Scientist: Our target is a relaxase/mobilization nuclease domain-containing protein from Gammaproteobacteria, possibly just one domain of it, and the binder is an antibody Fv.

The target sequence is: MDYLLNKPDDTAQILQGDPRLSQSIADSLYFNNTYTAGCLSFEESDLPEIQKREIMARFEKAMFAGLEPEQYNIAWVQHTDKGRLELNFVIPNVEMTSGKRLQP

The starting heavy and light chains are: VH: EVQLVESGGGLVQPGGSLRLSCAASGFSVFINRVHWVRQAPGKGLEWVASIMVIALTEYYADSVKGRFTISADTSKNTAYLQMNSLRAEDTAVYYCARLHGGALDYWGQGTLVTVSS VL: DIQMTQSPSSLSASVGDRVTITCRASQRVDDDNRLAWYQQKPGKAPKLLIYSASTLQSGVPSRFSGSRSGTDFTLTISSLQPEDFATYYCQQSYDGGELTFGQGTKVEIK

This is the structural model for those sequences.
């Protein structure tokens, strides 16, 4: 989690969700590979906030096809410290209503 | 295991049209930017167009704006270049390539387009 | 708007020579480290050598290096090998997903 949030000059910004909660959920799981993390990388230095929300929504619809929003947890953190926009995500590998493993 | 395979090249008359395909494997065209780059016989590399599906962003070189359209079919993991109103100067080998970290780290082997009467 | 001027257009060198190729951007861009170098052999697709101006791509021999001074970017081959006969291109990326290539430098082995 520190890699997501500890960046110089306010170049890390939480866009959606709560990364600390997502980590806490993952830390509570009893099985292996408790979370999935990744990054969407862009050539642009930034994008409009509305477009970023749309990108995150399109990603979630593809990743969690067939699930309702209460069935999963995800957090998004923006990085700009490399001069290009990155949208980082973390997903606890659990289906939230049942407590069973989720493979996103 | 990242691979890109171009197809659809051939001989066409000026004013004609062709559609090139770039079949990708080992990465997703939905979340990665894919570029088309061309090289005329005996000449250097010229950037043509790029697409990133999830961002809904497409960019074109000035030399092809209005004539070429880049697109993708995520279900087939394939990018396309629709080339209309072709000119002799569009004769080239067309490569597709994956962008990573501001550079094109994987390239296809290219497909030849010849525009001649 | 950014043009890349590459020099020389060609050169001849012997095995073991140190070879230097320069690429100049027409103006400073916000992300000056978005420069890449490619090697292309006849009949083959280009191969990435250097990205971010100075970072060596995986699997590329350490005799290749990249550096920057202002708007001048340099590719150096410290000890030329027979397999280094090729044409070399620099490439700059702009904010917004567009790319620009230099015109190329042909390296011939004596």
């Amino acid at each position: 989690m520190d890699y997501l949030l500890n960046k110089p000059d306010d170049t890390a910004q939480i866009l959606q969700g709560d990364p600390r909660l997502s980590q806490s959920i993952a830390d509570s799981l009893y099985f292996n590979n408790t979370y999935t993390a990744g990054c969407l990388s862009f050539e642009e230095s930034d994008l409009p906030e509305i477009q970023k929300r749309e990108i995150m929504a399109r990603f979630e619809k593809a990743m969690f096809a067939g699930l309702e929003p209460e069935q999963y947890n995800i957090a998004w953190v923006q990085h700009t410290d490399k001069g290009r926009l990155e949208l980082n995500f973390v997903i606890p590998n659990v289906e939230m209503t049942s407590g069973k493993r989720l493979q996103p | 295991e990242v691979q890109l395979v171009e197809s659809g090249g051939g001989l066409v008359q000026p004013g004609g049209s062709l559609r090139l395909s770039c079949a990708a494997s080992g990465f997703s065209v939905f979340i990665n930017r894919v570029h088309w780059v061309r090289q005329a016989p005996g000449k250097g590399l010229e950037w043509v167009a790029s697409i990133m599906v999830i961002a809904l962003t497409e960019y074109y070189a000035d030399s092809v704006k209005g004539r070429f359209t880049i697109s993708a079919d995520t279900s087939k993991n394939t990018a396309y270049l629709q080339m209309n109103s072709l000119r002799a100067e569009d004769t080239a080998v067309y490569y597709c390539a994956r962008l990573h970290g501001g550079a094109l780290d994987y390239w296809g082997q290219g497909t030849l387009v010849t525009v001649s009467s | 708007d950014i043009q890349m001027t590459q020099s020389p257009s060609s050169l001849s060198a012997s095995v073991g020579d140190r070879v230097t190729i320069t690429c100049r951007a027409s103006q400073r861009v916000d992300d000056d480290n978005r420069l890449a170098w490619y090697q292309q052999k006849p009949g083959k697709a280009p191969k990435l050598l250097i990205y971010s101006a100075s970072t060596l791509q995986s699997g590329v021999p350490s005799r290749f290096s990249g550096s920057r001074s202002g708007t001048d970017f340099t590719l150096t081959i410290s000890s030329l090998q027979p397999e280094d006969f090729a044409t070399y291109y620099c490439q700059q990326s702009y904010d917004g997903g567009e790319l620009t290539f230099g015109q190329g430098t042909k390296v011939e082995i004596k």

What does the site look like?

Colleague: The target offers a helical surface with Gln51, Ile55, Arg58, Phe59 and Ala62. Strand residues Leu40 and Ser41 lead into a loop of Phe42, Glu43, Glu44 and Ser45, and another loop supplies Gly83 and Arg84. Numbering runs sequentially along each chain, without an antibody scheme. The structures and every change in binding are computed predictions, unconfirmed by measurement.

Scientist: Could mutating heavy alanine 55 to threonine boost affinity?

Colleague: No, it is predicted to reduce binding sharply. In the starting design, this CDR-H2 alanine rests against target Phe42 and makes a backbone hydrogen bond to target Gln51. The variant cannot be placed reliably on the target, so crowding by the branched threonine is only a guess.

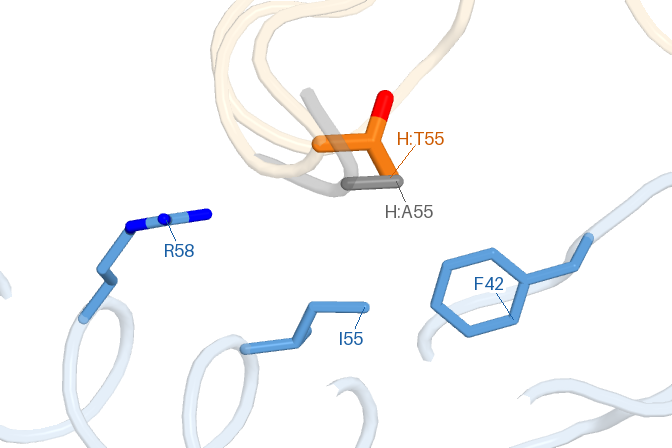
Heavy alanine 55 to threonine, with the old side chain gray, the new one orange, and target Phe42, Ile55 and Arg58 blue. Throughout, dashed lines are the polar contacts of just the one model drawn; a bond that most other predictions lack is treated as absent in the text.

Scientist: Is heavy threonine 57 to serine harmful or helpful?

Colleague: Harmful, according to the prediction. This CDR-H2 threonine only grazes target Glu44 and Gln51, and the variant's binding geometry is uncertain, so the contacts don't explain the loss.

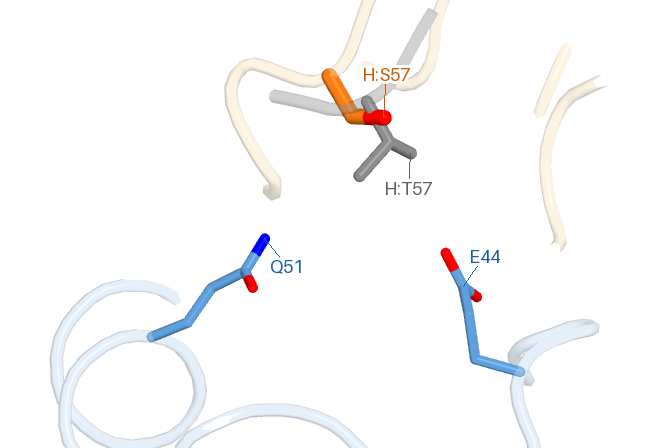
Heavy threonine 57 to serine, with target Glu44 and Gln51.

Scientist: How would you categorise heavy glycine 101 to arginine: affinity-enhancing, reducing or neutral?

Colleague: Enhancing, as modelled, and it becomes the incumbent, the best design so far and the base for further mutations. The CDR-H3 glycine brushes target Arg84, while arginine holds no stable contact. Elsewhere, light Gly96 gains a backbone-to-backbone hydrogen bond with target Glu43, and light Asp95 loses its packing against target Glu44. The benefit may be indirect, through how the loops settle.

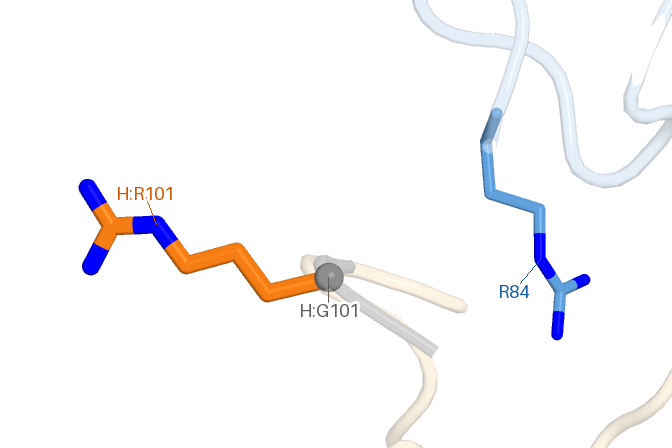
Heavy glycine 101 to arginine, with target Arg84.

Scientist: Is the heavy leucine 99 to isoleucine variant going to bind worse?

Colleague: No, it is expected to bind better, and it takes over as incumbent. Both side chains lie against target Glu43 from CDR-H3, but isoleucine branches nearer the backbone, which may adjust the wider fit. Heavy Ala55 shifts from target Phe42 to Ile55, and light Asp95 gains packing against target Ser45. Light Arg34 trades a salt bridge with target Glu43 for a hydrogen bond to its backbone, while light Asp32 loses a salt bridge with target Arg84.

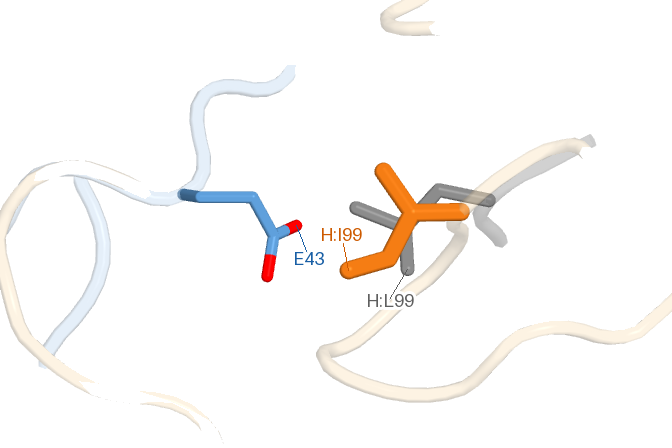
Heavy leucine 99 to isoleucine, with target Glu43.

Scientist: How would heavy arginine 101 to histidine change the interaction?

Colleague: Predicted binding hardly changes, so arginine stays. In the incumbent it skims target Glu43 and Arg84, whereas histidine settles against Arg84. That closer contact brings no evident advantage.

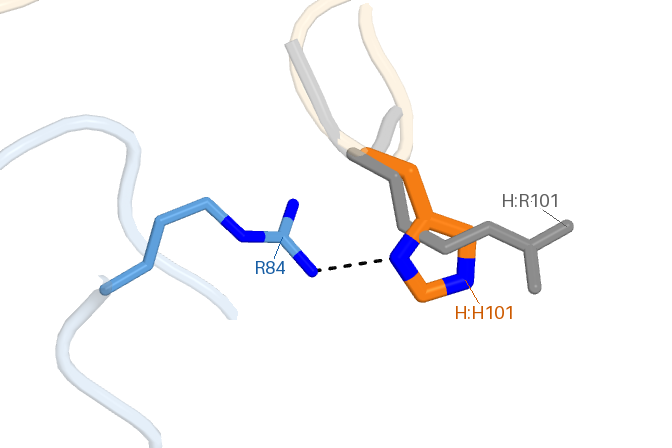
Heavy arginine 101 to histidine, with target Arg84.

Scientist: Could light aspartate 95 to serine boost binding?

Colleague: No, the prediction is weaker binding. This CDR-L3 aspartate nestles against target Glu44 and Ser45, hydrogen bonding to both the backbone and side chain of Ser45. Serine keeps only a faint contact with Glu44, and heavy Arg33 loses its salt bridge to that target residue. Serine is probably unable to reproduce the carboxylate's bonding geometry.

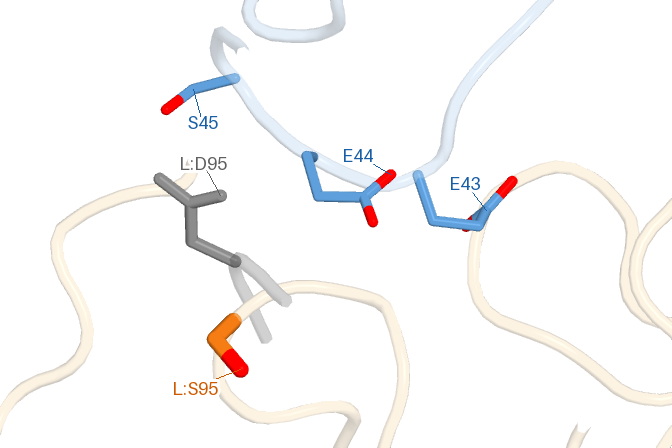
Light aspartate 95 to serine, with target Glu43, Glu44 and Ser45.

Scientist: Does light glycine 96 to leucine help or harm?

Colleague: It harms computed binding. Either residue only grazes target Glu44, but neighbouring light Asp95 loses its packing against target Ser45. Glycine may allow a loop shape that positions the aspartate.

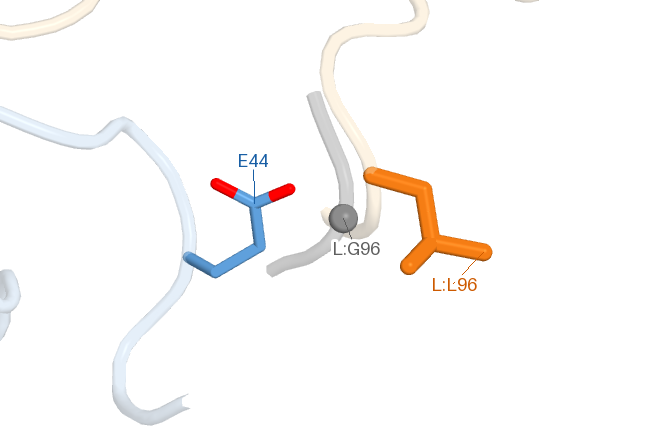
Light glycine 96 to leucine, with target Glu44.

Scientist: Take heavy leucine 56 to glutamate together with light tyrosine 94 to serine. Enhancing, reducing or neutral?

Colleague: Affinity-enhancing in the prediction, and both mutations join the incumbent. The CDR-H2 leucine lies against target Arg58; glutamate preserves that packing and adds a salt bridge. Light position 94 has only marginal contact with target Glu43 either way. The new charge pair is a plausible explanation, but neither mutation is tried alone, so the credit can't be divided.

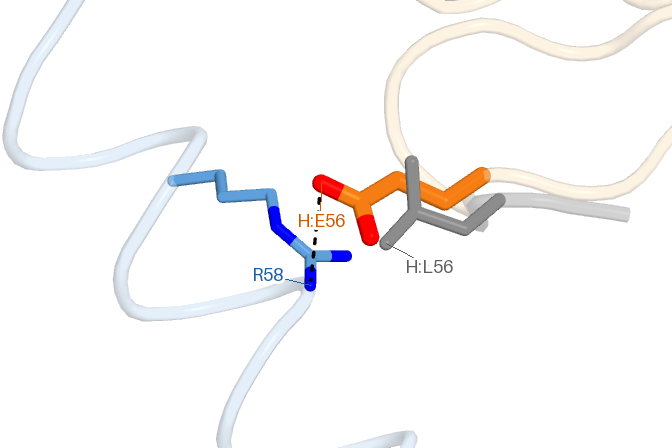
Heavy leucine 56 to glutamate, with target Arg58.

Scientist: Will the heavy phenylalanine 30 to tyrosine variant bind worse?

Colleague: Yes, worse, as modelled. The CDR-H1 phenylalanine sits against Arg58 and Ala62 on the target helix, and tyrosine scarcely meets either. Heavy Ile54 gains packing against target Arg58, while light Asp95 loses it against target Glu44. The added hydroxyl may keep the ring from seating closely.

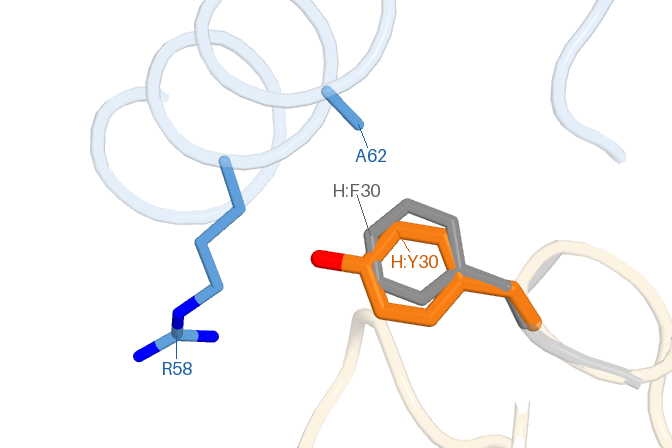
Heavy phenylalanine 30 to tyrosine, with target Arg58 and Ala62.

Scientist: What would heavy glycine 102 to glutamine do to the interaction?

Colleague: It is predicted to weaken it. This CDR-H3 glycine makes a backbone hydrogen bond to target Glu43. Glutamine gives that up and leans on target Arg84, and light Asp95 loses packing against target Glu44. Light Arg34 is no longer close to the like charge of target Arg84, but that relief apparently doesn't cover the losses.

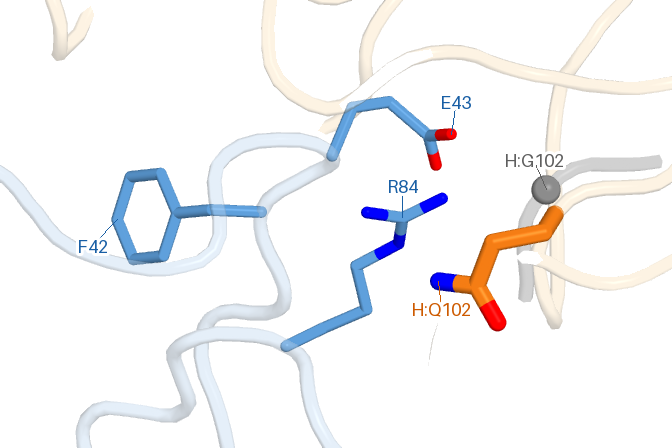
Heavy glycine 102 to glutamine, with target Phe42, Glu43 and Arg84.

Scientist: Could heavy tyrosine 59 to serine raise affinity?

Colleague: No, predicted binding stays level, and the incumbent keeps its tyrosine. That CDR-H2 residue hydrogen bonds to target Glu44, while the shorter serine makes no lasting contact. The bond seems dispensable, perhaps because water can replace it.

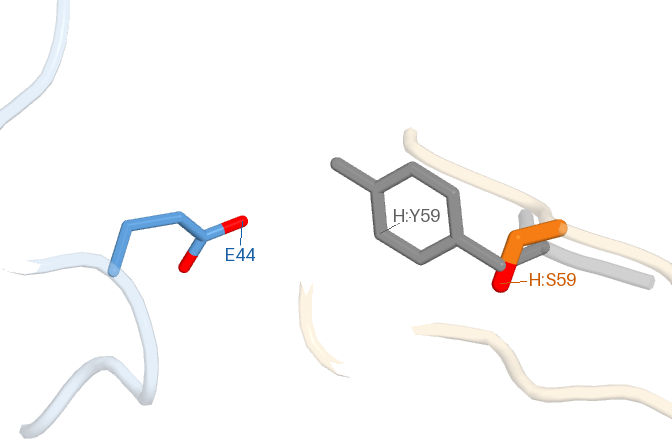
Heavy tyrosine 59 to serine, with target Glu44.

Scientist: Is heavy histidine 100 to lysine, paired with light serine 94 to lysine, harmful or helpful?

Colleague: Neither, by the prediction, so the incumbent stands. Heavy position 100 loses a glancing contact with target Glu43, light position 94 retains one, and light Asp95 loses packing against target Glu44. Neither lysine forms a salt bridge with the acidic loop, which may be why the added charge brings no gain.

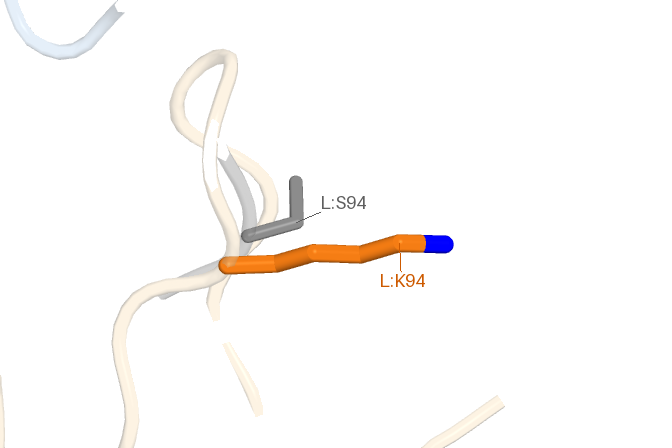
Light serine 94 to lysine, with no target residue near enough to be drawn.

Scientist: Which category fits light aspartate 95 to histidine: enhancing, reducing or neutral?

Colleague: Affinity-reducing, as computed. Aspartate's packing and its hydrogen bonds to target Ser45 give way to faint contacts with target Glu43, Glu44, Ser45, Gly83 and Arg84. Light Asp32 gains a salt bridge with target Arg84, but the hydrogen bonds from heavy Gly102 to target Glu43 and from light Arg34 to target Gly83 disappear. Together with the serine result, this suggests the position needs aspartate's particular shape and charge.

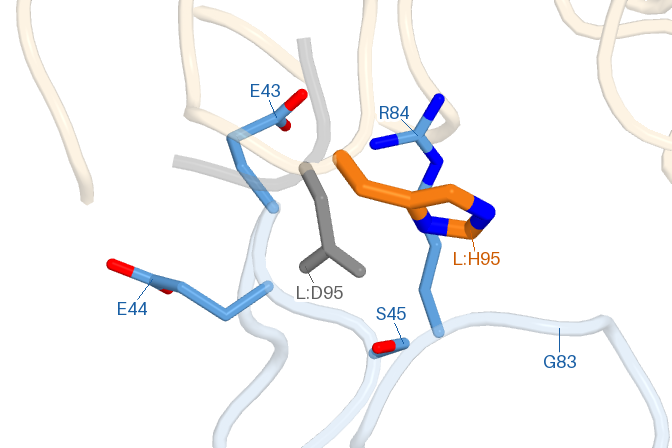
Light aspartate 95 to histidine, with target Glu43, Glu44, Ser45, Gly83 and Arg84.

Scientist: Is the light arginine 34 to aspartate variant going to bind worse?

Colleague: Yes, far worse in the prediction. This CDR-L1 arginine hydrogen bonds to the backbones of target Glu43 and Gly83, despite lying near the positive target Arg84. Aspartate forms a salt bridge with Arg84 but loses those bonds, and light Asp95 loses packing against target Ser45. Bridging the two target loops seems to matter much more than matching the nearby charge.

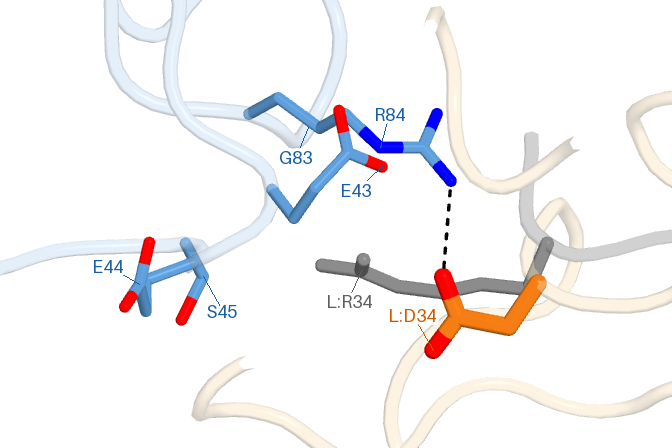
Light arginine 34 to aspartate, with target Glu43, Glu44, Ser45, Gly83 and Arg84.

Scientist: How would heavy phenylalanine 30 to proline change the interaction?

Colleague: It is expected to weaken it greatly. The ring's packing against target Arg58 and Ala62 vanishes, proline finds no consistent contact, and heavy Tyr59 loses its hydrogen bond to target Glu44. As with tyrosine, lost contact with the helix probably matters, and proline may also distort the loop.

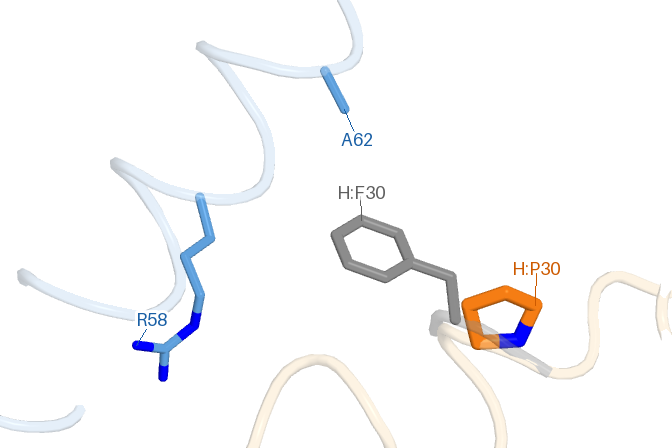
Heavy phenylalanine 30 to proline, with target Arg58 and Ala62.

Scientist: Which design comes out best overall?

Colleague: The incumbent carrying heavy glycine 101 to arginine, heavy leucine 99 to isoleucine, heavy leucine 56 to glutamate and light tyrosine 94 to serine. It is predicted to bind far better than the start, with moderate confidence in the modelled interface.

Its sequence is: VH: EVQLVESGGGLVQPGGSLRLSCAASGFSVFINRVHWVRQAPGKGLEWVASIMVIAETEYYADSVKGRFTISADTSKNTAYLQMNSLRAEDTAVYYCARIHRGALDYWGQGTLVTVSS VL: DIQMTQSPSSLSASVGDRVTITCRASQRVDDDNRLAWYQQKPGKAPKLLIYSASTLQSGVPSRFSGSRSGTDFTLTISSLQPEDFATYYCQQSSDGGELTFGQGTKVEIK

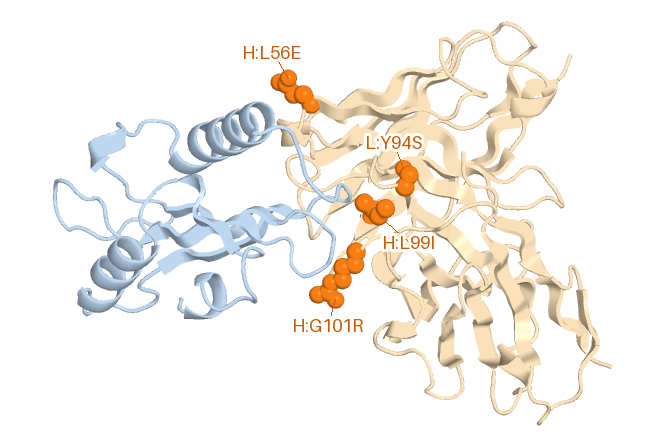
The whole final complex, with the target pale blue, the binder pale orange and the side chains that differ from the start as orange spheres.

Scientist: So what does this target want from a binder?

Colleague: Along the target helix, the predictions favor phenylalanine at heavy 30 against Arg58 and Ala62, and a small alanine at heavy 55. Glutamate at heavy 56 complements target Arg58, though its support comes only alongside serine at light 94. Heavy Ile31, Met52 and Ile54 cover the target's hydrophobic Leu40, Phe42, Ile55 and Phe59, but no variant tests them.

At the target loops, the predictions favor specific hydrogen bonds: arginine at light 34 for the backbones of Glu43 and Gly83, aspartate at light 95 for Ser45, and glycine at heavy 102 for Glu43. They also prefer isoleucine at heavy 99, arginine or histidine at heavy 101, threonine at heavy 57 and glycine at light 96, while heavy 59 tolerates serine. They argue against enlarging heavy 55, heavy 102 or light 96, disturbing the ring at heavy 30, or giving up backbone hydrogen bonds for a new contact with target Arg84.